# Mutating a nanobody against an ArsR family regulator

The target is an ArsR family transcriptional regulator from Pseudonocardiaceae, or possibly one domain of it: MTASSLTHRDRAVLRAVADGRCEISGSSLLVDGLCCADQFAGLRLRSAGLISTRPGPAALTSAGYEILAAA

The starting binder is a 119-residue nanobody: QVKLEESGGGLVQAGRSLRLSCAASEHISSLNFIGWFRQAPGKERESVAVIDVILDETSYADSVKGRFTISRDNAKKTLYLQMNSLKPEDTAVYYCAADYYRGGWQESWGQGTQVTVSS

Modelled complex:
């Protein structure tokens, strides 16, 4: 996934992860304790290597920080 | 647009098994993600089991690990969910959903199939 393929929603999710507001629960990514309206956003970001994959608090990878900065 | 249709829901006793099917209008190999989601009354929709089609990797909700198995038959364009050792808390509408890239990210959802587990 490149910066040109990120939606505004994807970037908002990455910022929420950077802010410590997100949790990985199974295949879901929770933002402020709520499921994303885009049920696949977390999976896309995990598969692209932009956020952590372990259950529990979500964190950006170094690639995640880079792609946010490039915007 | 990918069309998805679930089947196989019903009323079943706790401890028993049920298999859900999801027929897709396109080959599953052309999608990026496909999986099962569920929504119980008064709760938010949650992911149950999802296949990352590109990486050929599967993830499960903790509450279903060891009891549910997602699988697919690419030739039949069909996704399955084998649900063993069912519990009343598995009662929900189960949805098949897919995520795929067609000049932008798109997703398709089935209409859902009711699973009711009686104690």
């Amino acid at each position: 996934m490149t910066a040109s393929s990120l939606t505004h929603r994807d970037r908002a999710v990455l910022r929420a992860v950077a802010d410590g507001r997100c949790e990985i629960s199974g295949s879901s990514l929770l933002v402020d304790g709520l499921c994303c309206a885009d049920q696949f956003a977390g999976l896309r970001l995990r598969s692209a290597g932009l956020i952590s994959t372990r259950p529990g608090p979500a964190a950006l990878t170094s690639a995640g920080y880079e792609i946010l900065a490039a915007a | 647009q990918v069309k998805l249709e679930e089947s196989g829901g019903g009323l079943v006793q706790a401890g028993r098994s049920l298999r859900l099917s999801c027929a897709a209008s396109e080959h599953i190999s052309s999608l990026n993600f496909i999986g099962w989601f569920r929504q119980a009354p008064g709760k938010e929709r949650e992911s149950v089991a999802v296949i990352d089609v590109i990486l050929d990797e599967t993830s499960y909700a903790d509450s279903v690990k060891g009891r549910f198995t997602i699988s697919r038959d690419n030739a039949k364009k069909t996704l399955y969910l084998q649900m063993n050792s069912l519990k009343p808390e598995d009662t929900a509408v189960y949805y098949c959903a897919a995520d795929y890239y067609r000049g932008g990210w798109q997703e398709s959802w089935g209409q859902g199939t009711q699973v009711t587990v009686s104690s």

The site centres on a target helix carrying Phe40, Leu43, Arg44, Arg46 and Ser47, so hydrophobic side chains sit beside positive charges. Loop residues, including Met1, Ser27, Gln39 and Thr53, lie around it.

All structures and outcomes here are computed predictions, unconfirmed by experiment. Numbering runs sequentially along each chain and follows no antibody scheme. Each step is compared with the working design, meaning the best so far.

## Step 1: F33S+A98E+D99I

Phe33 in CDR1 rests against target Phe40, Leu43, Arg44 and Ser47. In CDR3, Ala98 grazes target Phe40, while Asp99 touches that ring, forms a salt bridge with Arg44 and sits near Asp38.

With these mutations, the binder ends up binding worse in the prediction. No reliable pose emerges, but trading an aromatic ring for serine plausibly removes hydrophobic cover from the helix. The starting design stays.

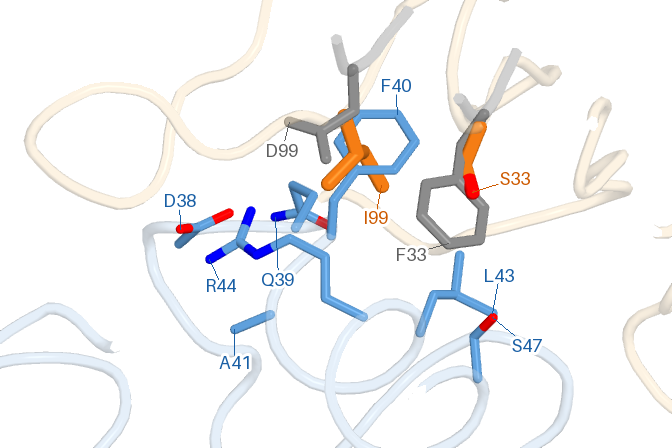
F33S and D99I overlaid on the earlier pose near target Phe40, Leu43 and Arg44, with old side chains gray, new ones orange and target residues blue. The close-ups each come from a single predicted structure, whose polar contacts are dashed; the discussion ignores those that don't recur across predictions.

## Step 2: F33W+L55I+A98M

Binder Phe33 covers the helix, Leu55 in CDR2 leans on target Ser47, and Ala98 brushes target Phe40.

Predicted binding is lower, so the mutations are dropped. The variant cannot be placed with confidence. Enlarging two residues near target Phe40 may crowd it, though no single mutation can be blamed.

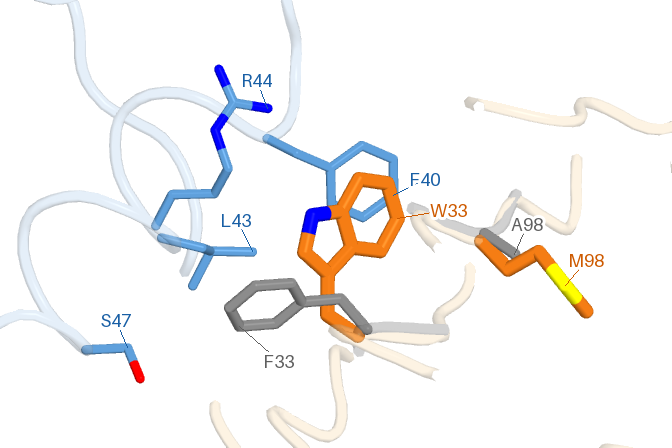
F33W and A98M overlaid on the earlier pose beside target Phe40, Leu43, Arg44 and Ser47.

## Step 3: D52L+S59Y+D99G

In CDR2, Asp52 hydrogen-bonds to target Ser47, and Ser59 to target Ser27. Binder Asp99 lies near both an attractive charge, target Arg44, and a repulsive one, target Asp38.

The complex is predicted to form more readily, and this becomes the working design. The pose shifts: Leu52 meets target Thr53, while Tyr59 lies against Thr53 and Pro55 and hydrogen-bonds to Thr53's backbone and side chain. Gly99 makes no lasting contact.

Binder Glu57 gains a hydrogen bond to target Thr53, and binder Glu107 reaches Phe40. Framework Phe37 moves from target Gln39 to Leu43, while Phe33 lets go of Arg44 and Ser47. The new grip around Thr53 and one less acid near Asp38 may both help.

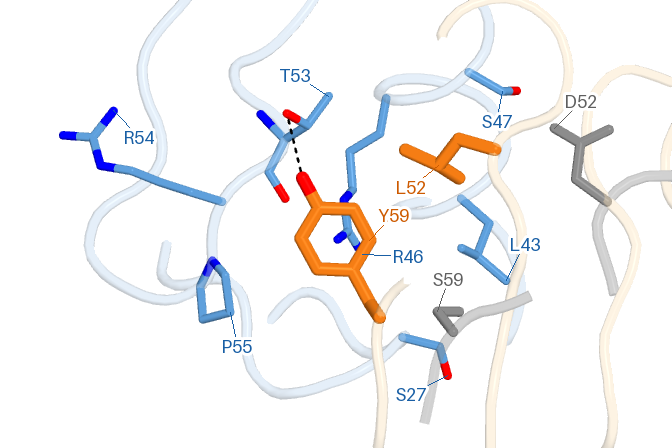
S59Y and D52L with target Ser27, Ser47, Thr53 and Pro55.

## Step 4: I28L+F33L

Ile28 in CDR1 has no consistent target contact, and Phe33 now touches target Phe40 and Leu43.

Predicted recognition is about equal to that of the working design, which is kept. Leu33 touches the same residues, suggesting that an aliphatic side chain can stand in for the ring. The backbones of binder Asn32 and Tyr60 gain hydrogen bonds to target Ser47 and Ser27 respectively, while Tyr59 loses target Pro55.

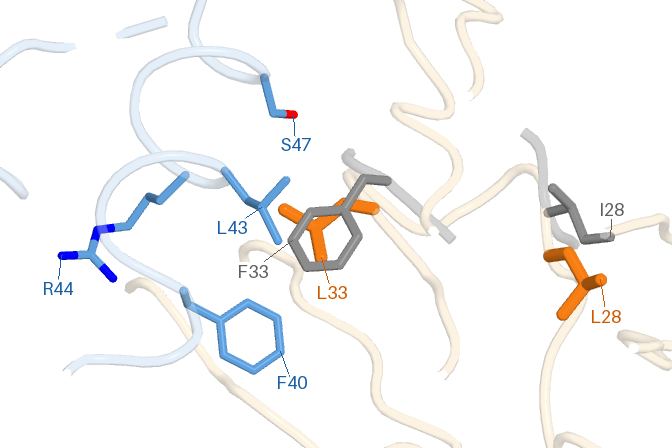
F33L and I28L with target Phe40, Leu43, Arg44 and Ser47.

## Step 5: Y59G+A97V

Binder Tyr59 holds target Thr53 and Pro55, while Ala97 in CDR3 only just reaches target Phe40.

This pair weakens the modelled interaction and is discarded. Gly59 makes a backbone hydrogen bond to target Ser27, Val97 presses on Phe40, and binder Arg45's backbone bonds to target Gln39. These gains probably fail to repay the loss of the tyrosine's contacts and of the salt bridge from binder Glu107 to target Arg44.

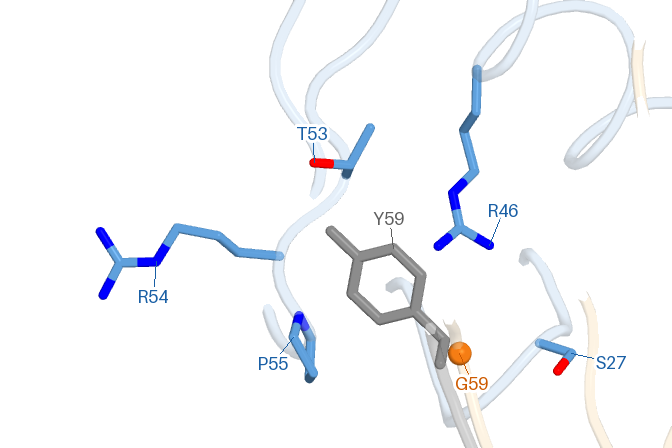
Y59G with target Ser27, Thr53 and Pro55.

## Step 6: I28L+F33Y

Binder Ile28 has no regular partner, and Phe33 lies on target Phe40 and Leu43.

The nanobody comes out a poorer predicted binder, so neither mutation stays. Tyr33 touches target Leu43 and Ser47 but leaves Phe40, and binder Glu107 moves off target Phe40 and Asp38. Step 4 also carries I28L, so the difference points to tyrosine, whose hydroxyl may suit this hydrophobic patch poorly.

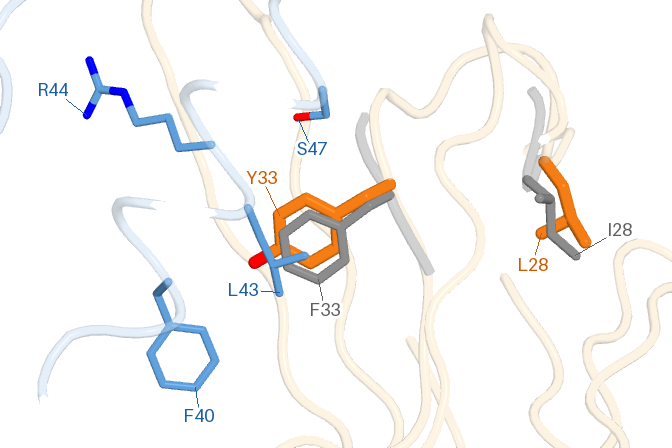
F33Y and I28L with target Phe40, Leu43 and Ser47.

## Step 7: F33T+E107W

Binder Phe33 contacts target Phe40 and Leu43. Glu107 in CDR3 touches target Phe40 and pairs with Arg44, close to Asp38.

Computed binding is far lower, and the working design stands. With no dependable pose, the reason is a guess: threonine may cover too little of the helix, and tryptophan may be too bulky at 107.

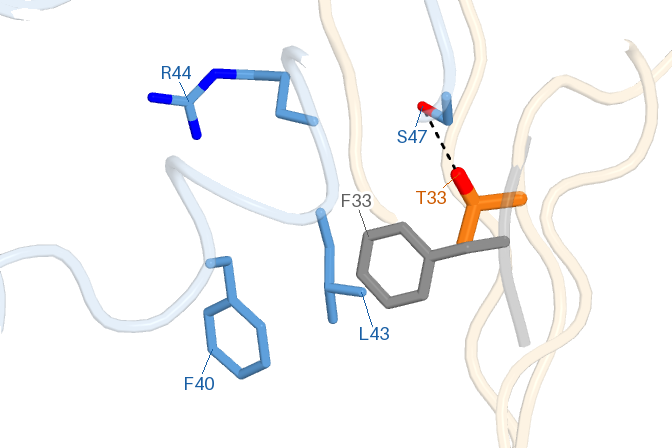
F33T with target Phe40, Leu43, Arg44 and Ser47.

## Step 8: L52D+Y59S+R102S

Binder Leu52 and Tyr59 both engage target Thr53, while Arg102 in CDR3 has no stable contact.

The complex is expected to form less readily, and the variant is set aside. Its placement is uncertain. Positions 52 and 59 return to their starting residues, which likely undoes the packing around Thr53.

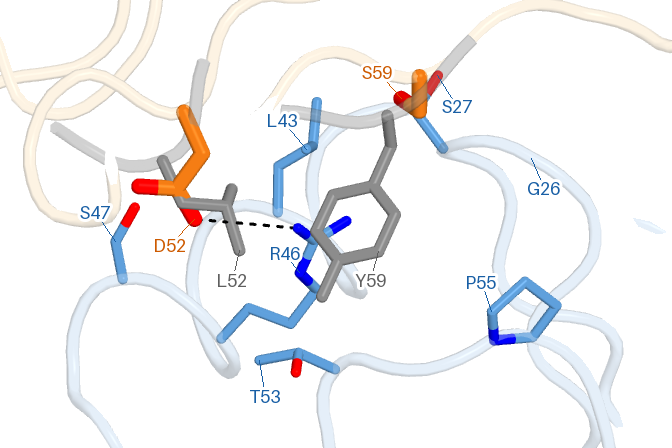
Y59S and L52D with target Ser27, Ser47, Thr53 and Pro55.

## Step 9: F33Y+Y59S

Binder Phe33 sits on target Phe40 and Leu43, and Tyr59 on target Thr53 and Pro55.

Modelled recognition is poorer than in the working design, which carries on. No clear pose results. Tyr33 already looks unfavorable from step 6, and serine is probably too short to replace the ring at 59.

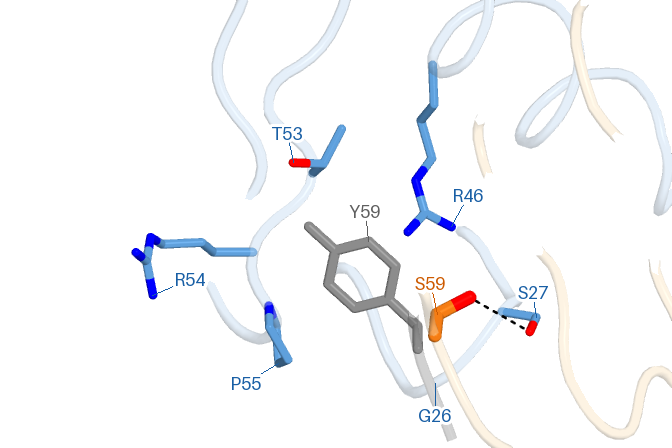
Y59S with target Gly26, Ser27, Thr53 and Pro55.

## Step 10: E57R+A97L

Glu57 in CDR2 hydrogen-bonds to target Thr53, and binder Ala97 skims target Phe40.

These mutations greatly weaken the predicted interaction and are rejected. There is no trustworthy pose to inspect. Arg57 might be repelled by target Arg54, or Leu97 might not fit beside Phe40.

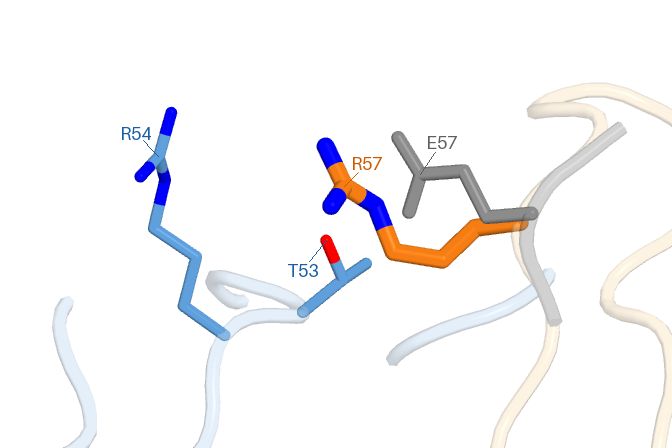
E57R with target Thr53 and Arg54.

## Step 11: F33M+E107G

Binder Phe33 and Glu107 share target Phe40, and also contact Leu43 and Arg44 respectively.

The binder is predicted to end up binding far worse, so nothing is carried forward. The pose is unresolved, but glycine offers neither packing nor charge, and flexible methionine may replace the ring poorly.

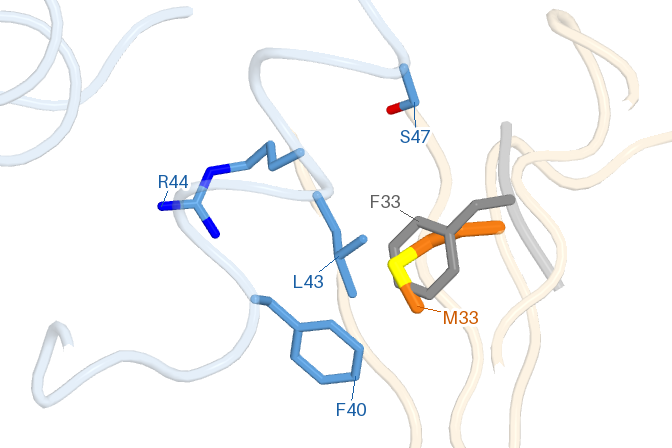
F33M with target Phe40, Leu43, Arg44 and Ser47.

## Step 12: V50N+L52A

In CDR2, Val50 nestles against target Ser27 and Leu43, and Leu52 against target Thr53.

Predicted binding is much lower, and the pair is dropped. No convincing pose appears. Making one hydrophobic residue polar while shortening the other plausibly loosens CDR2's fit.

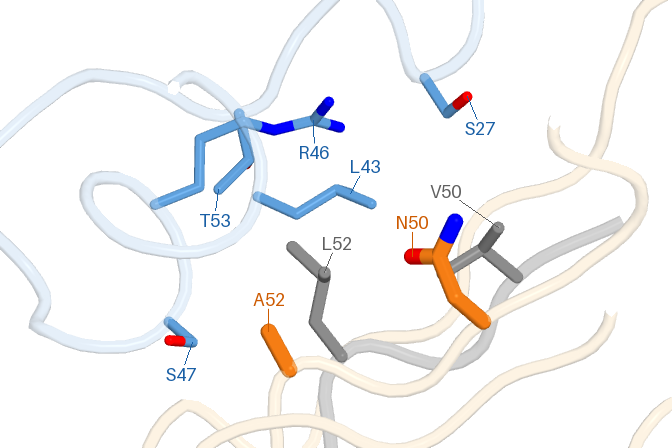
V50N and L52A with target Ser27, Leu43 and Thr53.

## Step 13: Y101W+E107M

In CDR3, Tyr101 touches target Met1. Glu107 contacts target Phe40 and bridges to Arg44, with acidic Asp38 nearby.

The modelled complex forms more readily, and both mutations join the working design. Trp101 spreads across target Met1, Ser5, Leu6 and Arg44. Met107 keeps the Phe40 contact, shedding both the salt bridge and the repulsion. That bridge seems dispensable here, though the gain could come from the larger ring, the neutral side chain or both.

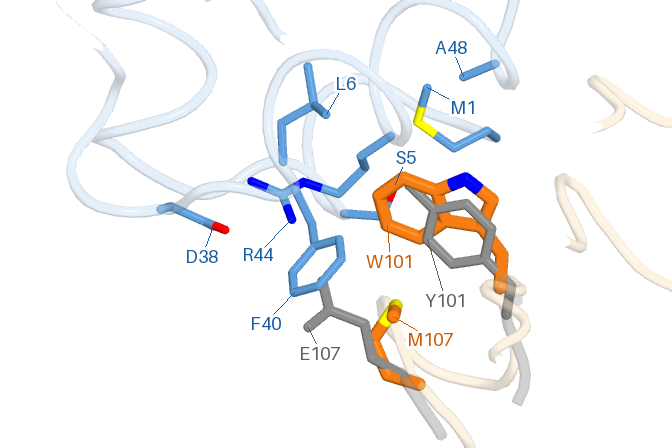
Y101W and E107M with target Met1, Ser5, Leu6, Asp38, Phe40 and Arg44.

## Step 14: F33Y+Y59Q

Binder Phe33 now rests on target Leu43, and Tyr59 still grips target Thr53 and Pro55.

Predicted recognition is far poorer than in the working design, which is retained. Tyr33 touches target Leu43 and Ser47, while Gln59 hydrogen-bonds to target Arg46. That bond apparently cannot replace the aromatic contact with the loop, although Tyr33 may share the blame.

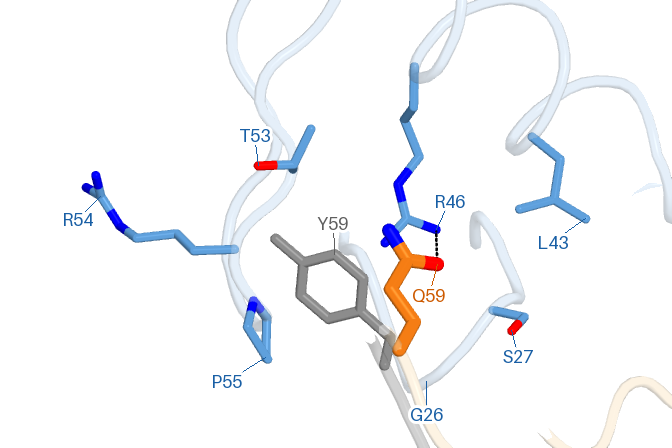
Y59Q with target Arg46, Thr53 and Pro55.

## Step 15: F33V+L55I

Binder Phe33 contacts target Leu43, and Leu55 lightly brushes target Arg46 and Thr53.

The pair sharply weakens the computed interaction and is not kept. No pose is well supported. Both replacements branch close to the backbone and could disturb their loops, and valine may fall short of the helix.

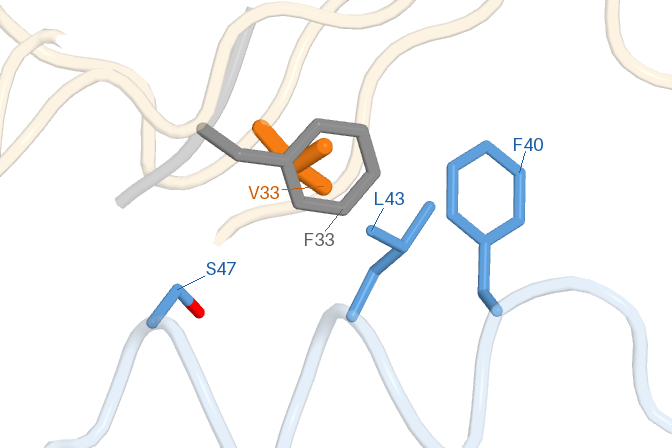
F33V with target Phe40, Leu43 and Ser47.

## Step 16: F33E+Y59S+W101D

Binder Phe33 touches target Leu43, Tyr59 holds Thr53 and Pro55, and Trp101 covers the target's N-terminal residues and Arg44.

The variant ends up with far worse predicted binding and is discarded. It adopts a different pose, with Glu33 against target Phe40 and salt-bridged to Arg44. Ser59 hardly reaches target Leu43, and Asp101 finds no steady partner. The new charge pair probably cannot offset losing so much aromatic surface.

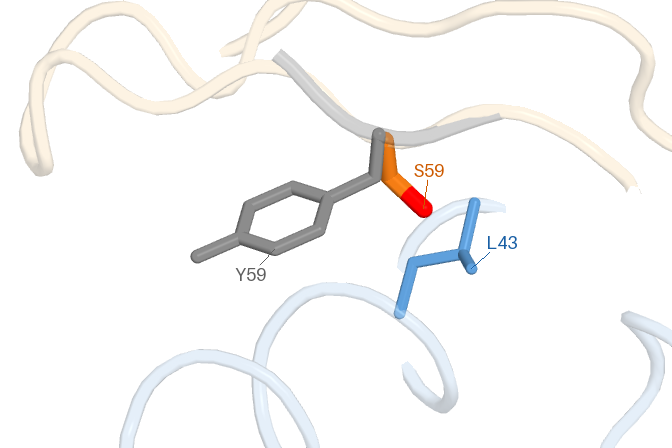
Y59S near target Leu43, with the old binder overlaid on the new pose.

## Step 17: I54L+L55W

In CDR2, Ile54 makes only glancing contact with target Ser47, as does Leu55 with target Arg46 and Thr53.

Predicted binding is higher, and both mutations are kept. Trp55 lies on target Gly49 and Thr53 and hydrogen-bonds to the backbone of Arg46 and Ser47, while Leu54 has no persistent contact. Binder Phe37 loses target Leu43, and Tyr59 loses its packing and side-chain bond with Thr53. Tryptophan's broad ring and NH donor likely suit this helix end, though W55's effect is not isolated.

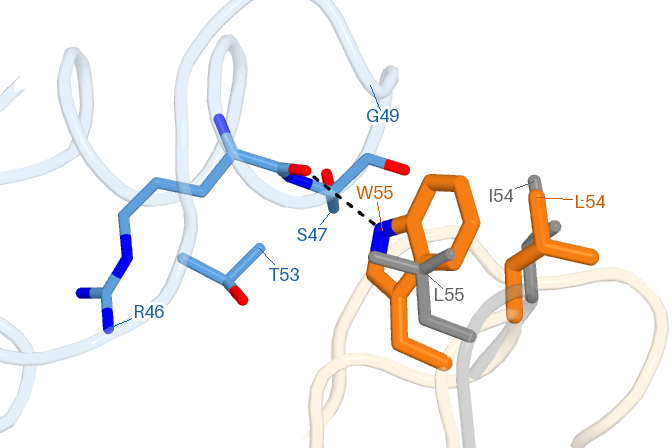
L55W and I54L with target Arg46, Ser47, Gly49 and Thr53.

## The resulting design: D52L+I54L+L55W+S59Y+D99G+Y101W+E107M

The best design combines steps 3, 13 and 17. It is predicted to bind far better than the start, with moderate confidence in the modelled interface.

Its sequence is: QVKLEESGGGLVQAGRSLRLSCAASEHISSLNFIGWFRQAPGKERESVAVILVLWDETYYADSVKGRFTISRDNAKKTLYLQMNSLKPEDTAVYYCAAGYWRGGWQMSWGQGTQVTVSS

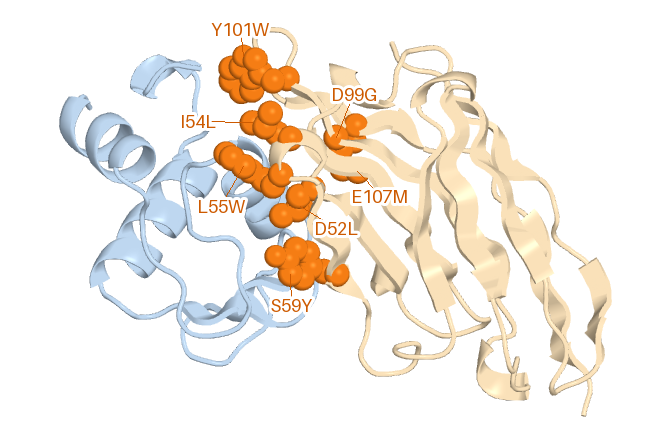
The whole final complex, with the target pale blue, the binder pale orange and side chains that differ from the start as orange spheres.

## What this target wants from a binder

The predictions favor hydrophobic cover over target Phe40 and Leu43, supplied by binder Phe33, Phe37, Val50, Met107 and Trp109. At 33, phenylalanine or leucine suits the patch and tyrosine does less well. Other replacements there fare poorly too, but always alongside other mutations.

Around target Thr53 and the helix end, they favor aromatics that also hydrogen-bond to backbone, namely binder Trp55 and Tyr59, supported by hydrophobic Leu52 and the hydrogen-bond acceptor Glu57. In CDR3, they favor large rings at 101 and 105 against target Met1, and uncharged residues at 99 and 107, where the original acids sit near target Asp38.

Since the mutations come in groups, the warnings are tentative. On the binder, the predictions disfavor variants that lose the ring at 59 or 101, put small or polar residues at 33, 50 or 52, place glycine or tryptophan at 107, or combine arginine at 57 with extra bulk at 97.